Designing a minibinder against a Rickettsia PemK/MazF toxin

The target is a PemK/MazF family toxin from a type II toxin-antitoxin system of an unclassified Rickettsia. Its binding site combines strands available for backbone pairing with nonpolar patches on neighboring helices and loops.

Target sequence: MQKTRPAVVLSPYKYNLKSGLALFAPITSQIKNYPFEVIIDFQQIKGAVLCDQIRSMDFKVRKANKILTLNKILINEIIYKLKLLL

The binder has 63 residues, forming three helices and one strand.

Starting sequence: MLSSAERVRRARIATVFSFELIPEDLAAAKGGASPFSPPLSREERRELIRIIVRAYENGEDLQ

Backbone model:
Amino acid sequence: MQKTRPAVVLSPYKYNLKSGLALFAPITSQIKNYPFEVIIDFQQIKGAVLCDQIRSMDFKVRKANKILTLNKILINEIIYKLKLLL
Amino acid sequence: MLSSAERVRRARIATVFSFELIPEDLAAAKGGASPFSPPLSREERRELIRIIVRAYENGEDLQ
């Protein structure tokens, strides 16, 4: 089985289309309660979004499977943490 | 049926995917950092964050 990792895509369609990239934050199962973690315990996802590790990804070179879309509360927490890093 | 790439391209903000790791990802994951790429400089990270925050505040793809 190919190795996979979960990540949350945070870039909008217009960005993805124009750039050919997606902006994302990885999700780790090893929760350490660092300041920029957003804890997810929802459906099949248990872990932490690493908001300080935003990356760009060429999504055309990798296989990907959609899992779920985060609720508004979690989206707001992620955005709040991202704003602290500006 | 949409390809993986098209599904990522069209995803709403805050959609979680399981992404296949490629050999370059594993080589870039120094010291237990993110497996997808090396750490960004502070300025590079800010640039990406601005894109994300502006899209969110403009209501892009939140429907």

All structures, and all effects of substitutions on binding, are computed rather than measured. Each step modifies the best design so far and is compared with it; substitutions carry forward only where stated.

1. What does F19→S/L40→E do in the binder's strand and long loop? Predicted binding is reduced. F19 rests against target A7, V9, M57 and A64 and pairs its backbone with target R5. Serine loses these interactions, and the binder shifts. L40 only grazes the target, so the missing ring is the likelier cause, though neither change is isolated.

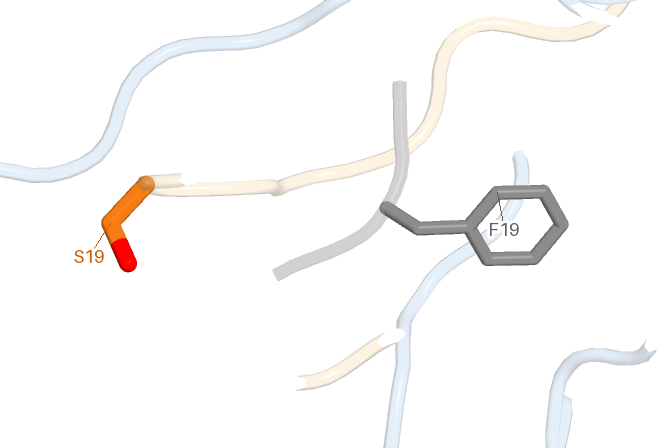
F19→S, with the old binder overlaid on the new pose, the old side chain gray and the new orange; target residues, blue in close-ups, are too distant to appear here. Throughout, dashed lines are the polar contacts of just the one model drawn; the discussion ignores those that don't recur across predictions.

2. How does V16→F fare in the strand? It is predicted to destabilize the complex. Phenylalanine keeps the backbone pairing and reaches target I40 and I45, but loses side-chain contact with target I67, while the binder's first helix loses hydrogen bonds. The ring may be too bulky to fit without disturbing its surroundings.

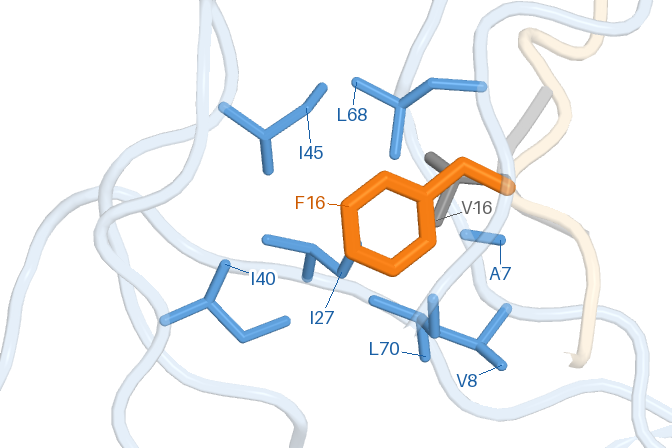
V16→F among target V8, I27, I40, I45, L68 and L70.

3. What about V16→F/I51→A, which also alters the third helix? This scores below the best design so far. The ring finds the same neighbors as before, and alanine gives up the contacts of I51 with target Y15 and L23. Trimming this helix residue does not rescue the larger strand residue.

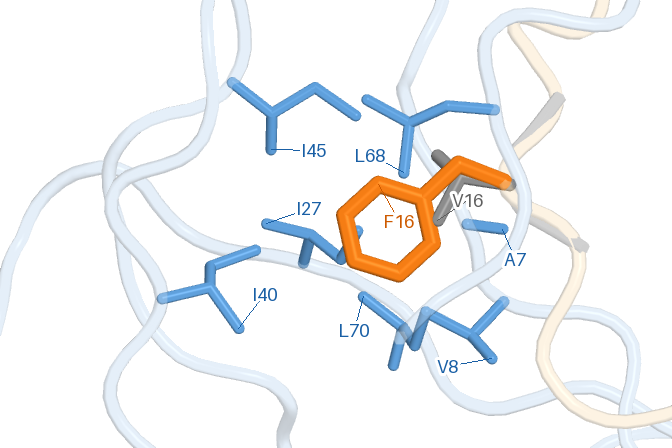
V16→F beside target A7, V8, I27, I40 and I45.

4. What follows from F19→T/E57→Y, in the strand and third helix? Computed binding goes down. Threonine retains the backbone bond to target R5 but trades the ring's nonpolar neighbors for target F59. Tyrosine touches target I79 and replaces a salt bridge to target K83 with a hydrogen bond. Either trade could be costly.

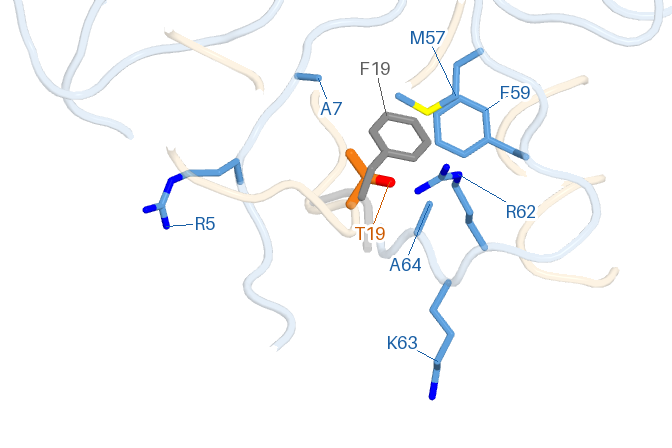
F19→T with target R5, A7, M57, F59 and A64.

5. How does S37→A/L48→W, in the long loop and third helix, affect the complex? Predicted binding is improved, and both substitutions carry forward. Tryptophan keeps leucine's contacts with target L23, I54 and R55 and extends to S56. Binder residue 37 exchanges hydrogen bonds to target R55 for backbone pairing with S56. Broader coverage and a reseated loop may both contribute.

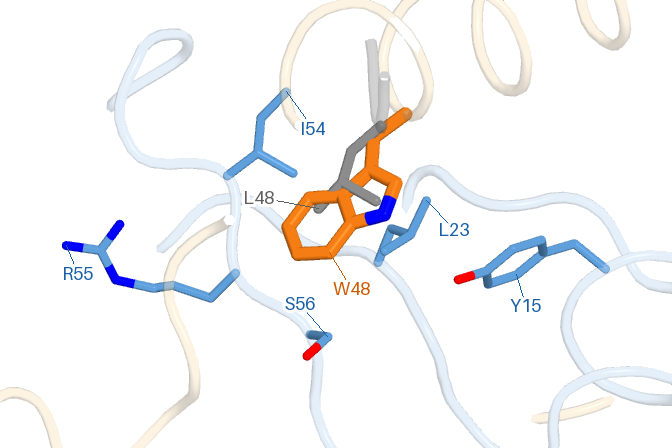
L48→W with target Y15, L23, I54, R55 and S56.

6. What happens with E20→M/I52→V, in the strand and third helix? Predicted binding is weaker. Methionine preserves glutamate's contacts with target Q2 and K63. Valine still meets target L10 but no longer reaches L23 or L82, suggesting that this hydrophobic patch needs the extra carbon of isoleucine.

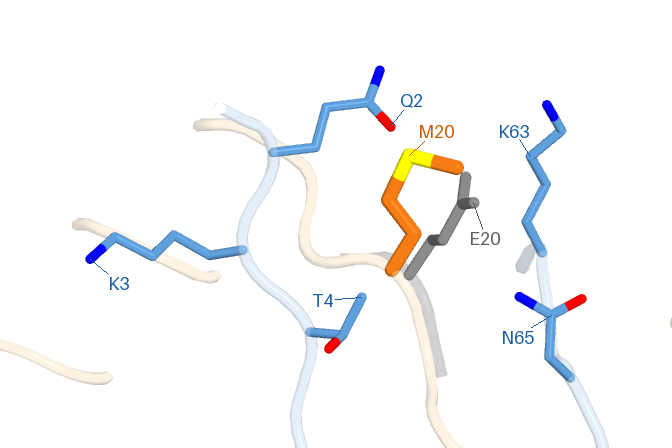
E20→M near target Q2, K3, T4, K63 and N65.

7. Does R9→T/F17→A, in the first helix and strand, change anything? Computed binding goes down. Alanine keeps the backbone bond to target A7 but loses the ring's contacts with target V9, A64, N65 and K66. Threonine lets go of target Y13 and L17. Lost packing is a plausible cause, as is threonine's poor fit to helices.

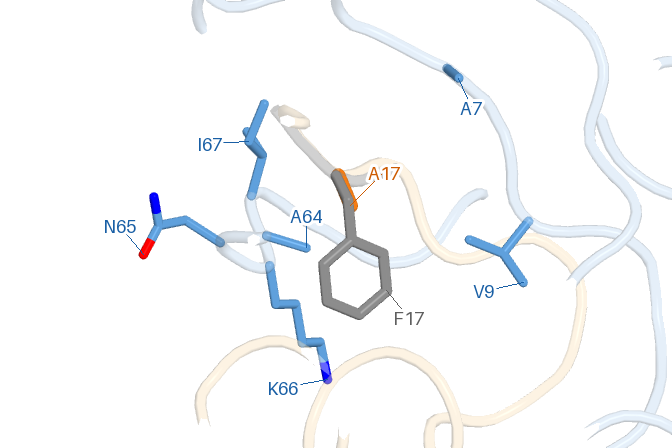
F17→A with target A7, V9, A64, N65 and K66.

8. What comes of F36→E/R45→F, in the long loop and third helix? Predicted binding is far weaker. Glutamate forms a salt bridge with target R62 but loses the ring's contacts with target R55 and M57. Binder F45 lies against target D52, I54 and L85, without arginine's hydrogen bond to the D52 backbone. The new interactions apparently cannot repay these losses.

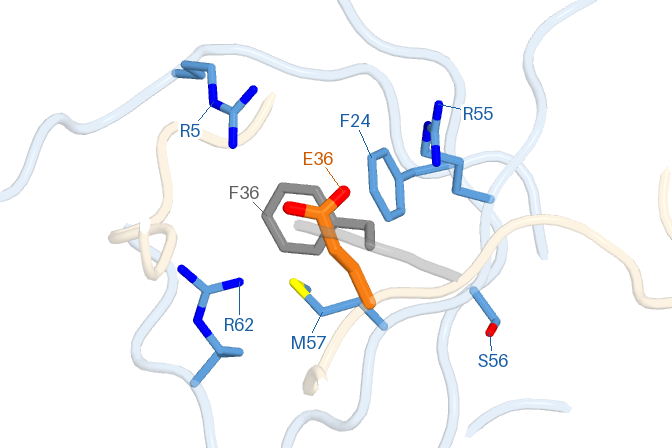
F36→E among target R5, F24, R55, M57 and R62.

9. How does E20→A/S34→F fare in the strand and long loop? It scores below the best design so far. Alanine maintains the contacts of E20, and phenylalanine finds target T28 and L50. However, binder R9 and T15 lose hydrogen bonds to target N16 and T69, so reaching new surface may strain the existing interface.

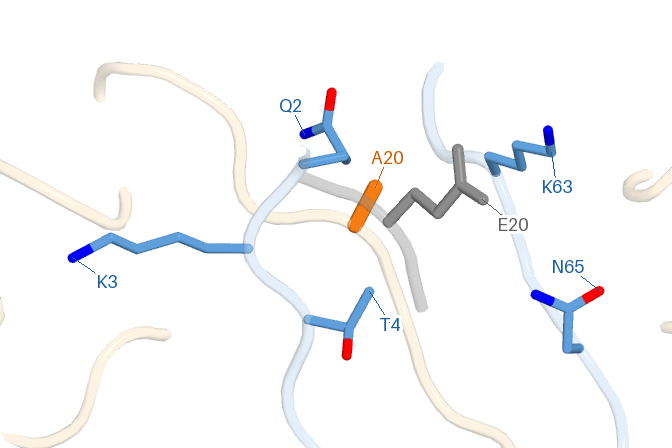
E20→A beside target Q2, K63 and N65.

10. What does F19→L do alone in the strand? Predicted binding is reduced. Leucine keeps the backbone bond and contacts with target A7, M57 and A64, but exchanges target V9 for F24. Hydrophobic character alone seems insufficient here; the pocket probably suits a larger, flat ring.

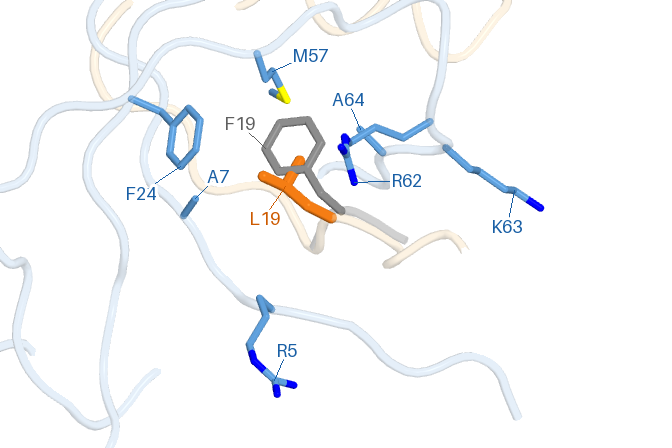
F19→L with target R5, A7, F24, M57 and A64.

11. What is the effect of D25→M/L26→Q in the second helix? The pair is predicted to destabilize the complex. Methionine touches target K60 but cannot reproduce aspartate's salt bridge to target R62. Glutamine leaves target K3, and binder L21 also loses its backbone pairing there. Both charge pairing and the hold on the target's N-terminus may matter.

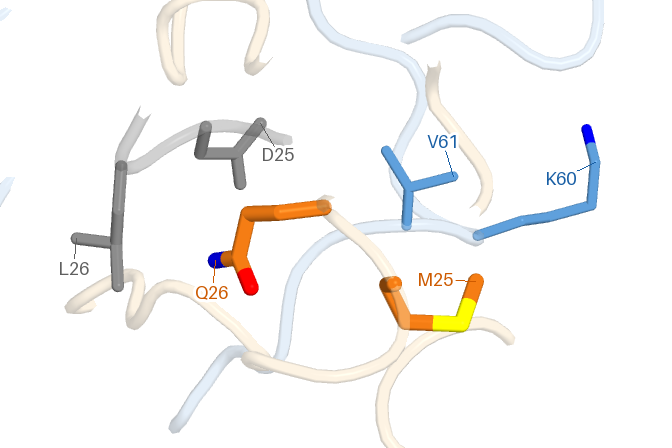
D25→M/L26→Q near target K60 and V61, with the old binder overlaid on the new pose.

12. What does R9→A do alone in the first helix? Computed binding goes up, and the substitution is kept. Alanine loses target L17 but still touches target Y13 and F59 and retains the backbone bond to N16. No new contact explains the gain. Alanine favors helices and has no flexible chain to immobilize, which may help.

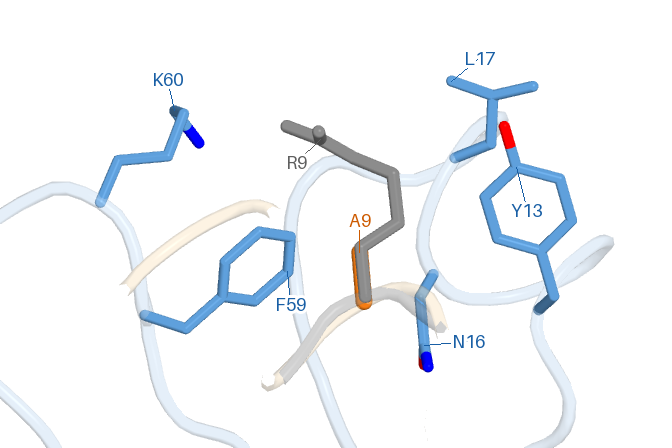
R9→A with target Y13, N16, L17 and F59.

13. What happens with F19→A/F36→L, in the strand and long loop? Computed binding goes down sharply. A19 keeps only its backbone bond to target R5. L36 still meets target M57 and R62 but loses R5, F24 and R55. Both original rings touch target M57, so shrinking them together probably hollows out a shared hydrophobic cluster.

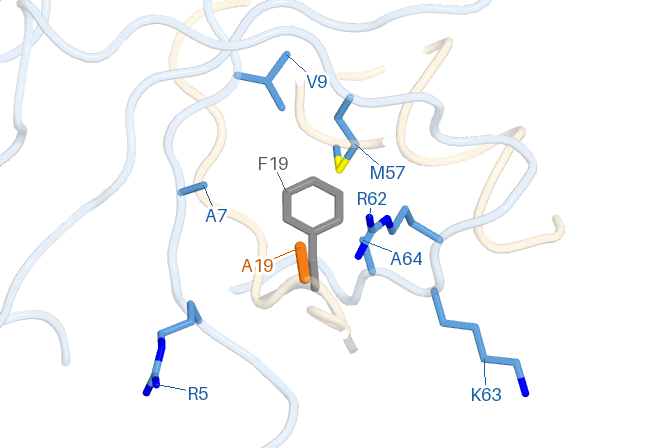
F19→A with target R5, A7, V9, M57 and A64.

14. How does S4→P fare near the start of the first helix? Predicted binding is weaker. Serine touches target K63 and hydrogen-bonds to the backbone of target A64, whereas proline makes no lasting contact. Proline has no hydrogen-bond donor, which likely costs the helix a tether.

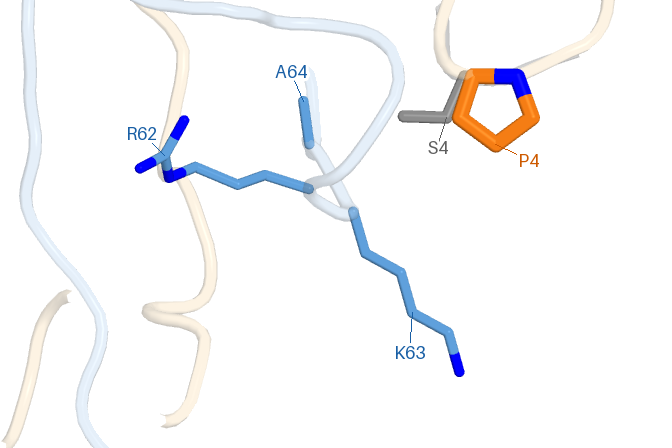
S4→P near target R62, K63 and A64.

15. What about A9→N/I13→L, in the first helix and the following loop? Predicted binding is reduced. Asparagine stays against target Y13 and F59, but the backbone bond to target N16 disappears. Leucine retains target L10 and loses P12. Either change in shape could unsettle the approach to the binder's strand.

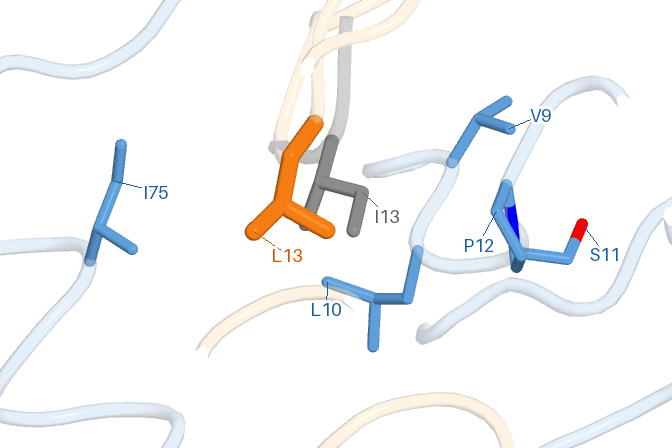
I13→L beside target V9, L10, S11, P12 and I75.

16. What follows from F17→M/P35→A, in the strand and long loop? It scores far below the best design so far. Methionine keeps the same target partners, and neither residue at binder position 35 holds a contact, so the local contacts do not explain the drop. Losing the ring's shape or proline's rigidity might.

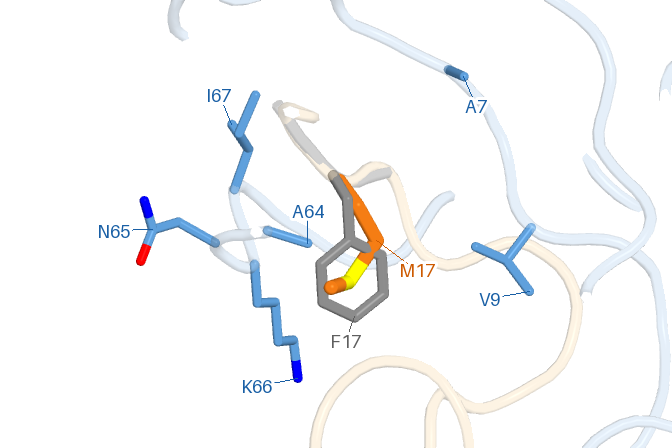
F17→M among target A7, V9, A64, N65 and K66.

17. How does I52→V/Y56→V in the third helix affect the complex? Predicted binding is greatly reduced. V52 again falls short of target L23 and L82. V56 keeps target I79 but loses tyrosine's contact with I75 and hydrogen bond to N76. Together, the shorter side chains probably leave this helix face underpacked.

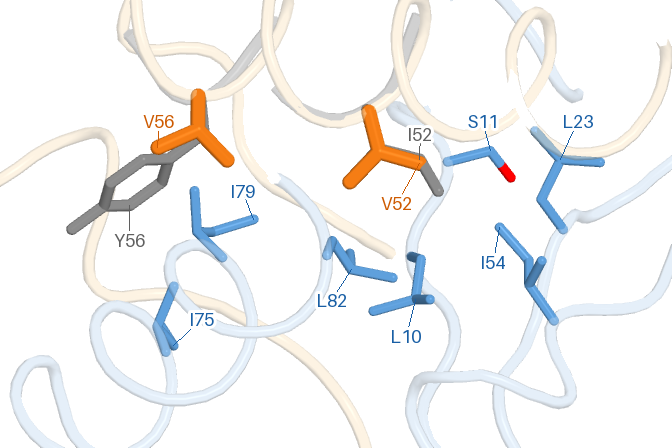
I52→V/Y56→V with target L10, L23, I75, I79 and L82.

18. What comes of A14→G/G31→R, in the strand and second helix? Predicted binding is stronger, and both substitutions are kept. Glycine preserves backbone pairing with target V9 and L70 while losing side-chain contact with target L70 and I75. Binder residue 31 has no persistent target partner before or after. The contacts leave the gain unexplained, though replacing a helical glycine may steady the binder.

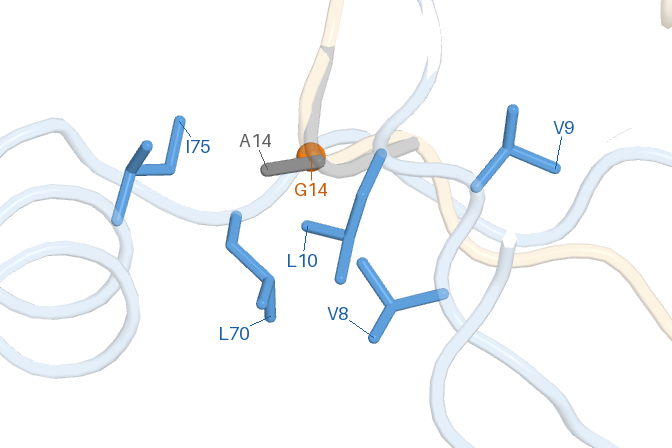
A14→G with target V8, V9, L10, L70 and I75.

The best design overall carries R9→A/A14→G/G31→R/S37→A/L48→W. Its predicted binding is far stronger than that of the starting design, and its interface is modelled with confidence.

Final sequence: MLSSAERVARARIGTVFSFELIPEDLAAAKRGASPFAPPLSREERREWIRIIVRAYENGEDLQ

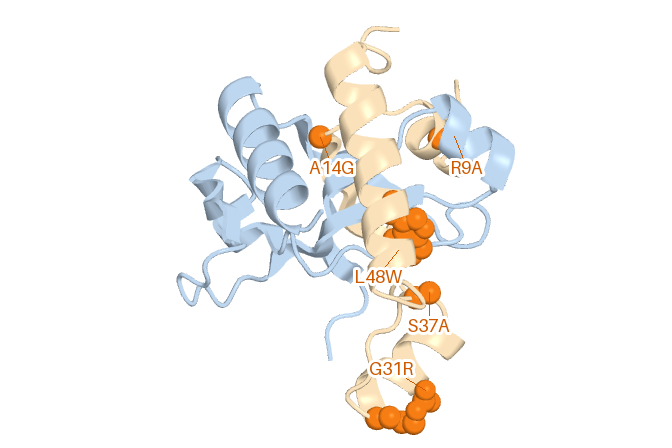
The final complex, with the target pale blue, the binder pale orange and side chains that differ from the start as orange spheres.

For this target, the predictions favor a binder strand that pairs its backbone through positions 14 to 20, with compact valine at 16 and phenylalanine at 17 and 19. In the long loop they favor another ring at 36 and alanine at 37. The third helix does best with large hydrophobic side chains: tryptophan at 48, isoleucine at 52 and tyrosine at 56. Around this core, the preferred binder has serine at 4, alanine at 9, and acidic residues at 25 and 57 facing target R62 and K83, along with glycine at 14 and arginine at 31.

Single substitutions support the choices at binder positions 4, 9, 16 and 19; the rest are inferred from paired changes. The predictions argue against shrinking the aromatic anchors, placing a ring at 16, or giving up established hydrogen bonds and salt bridges merely to touch more surface.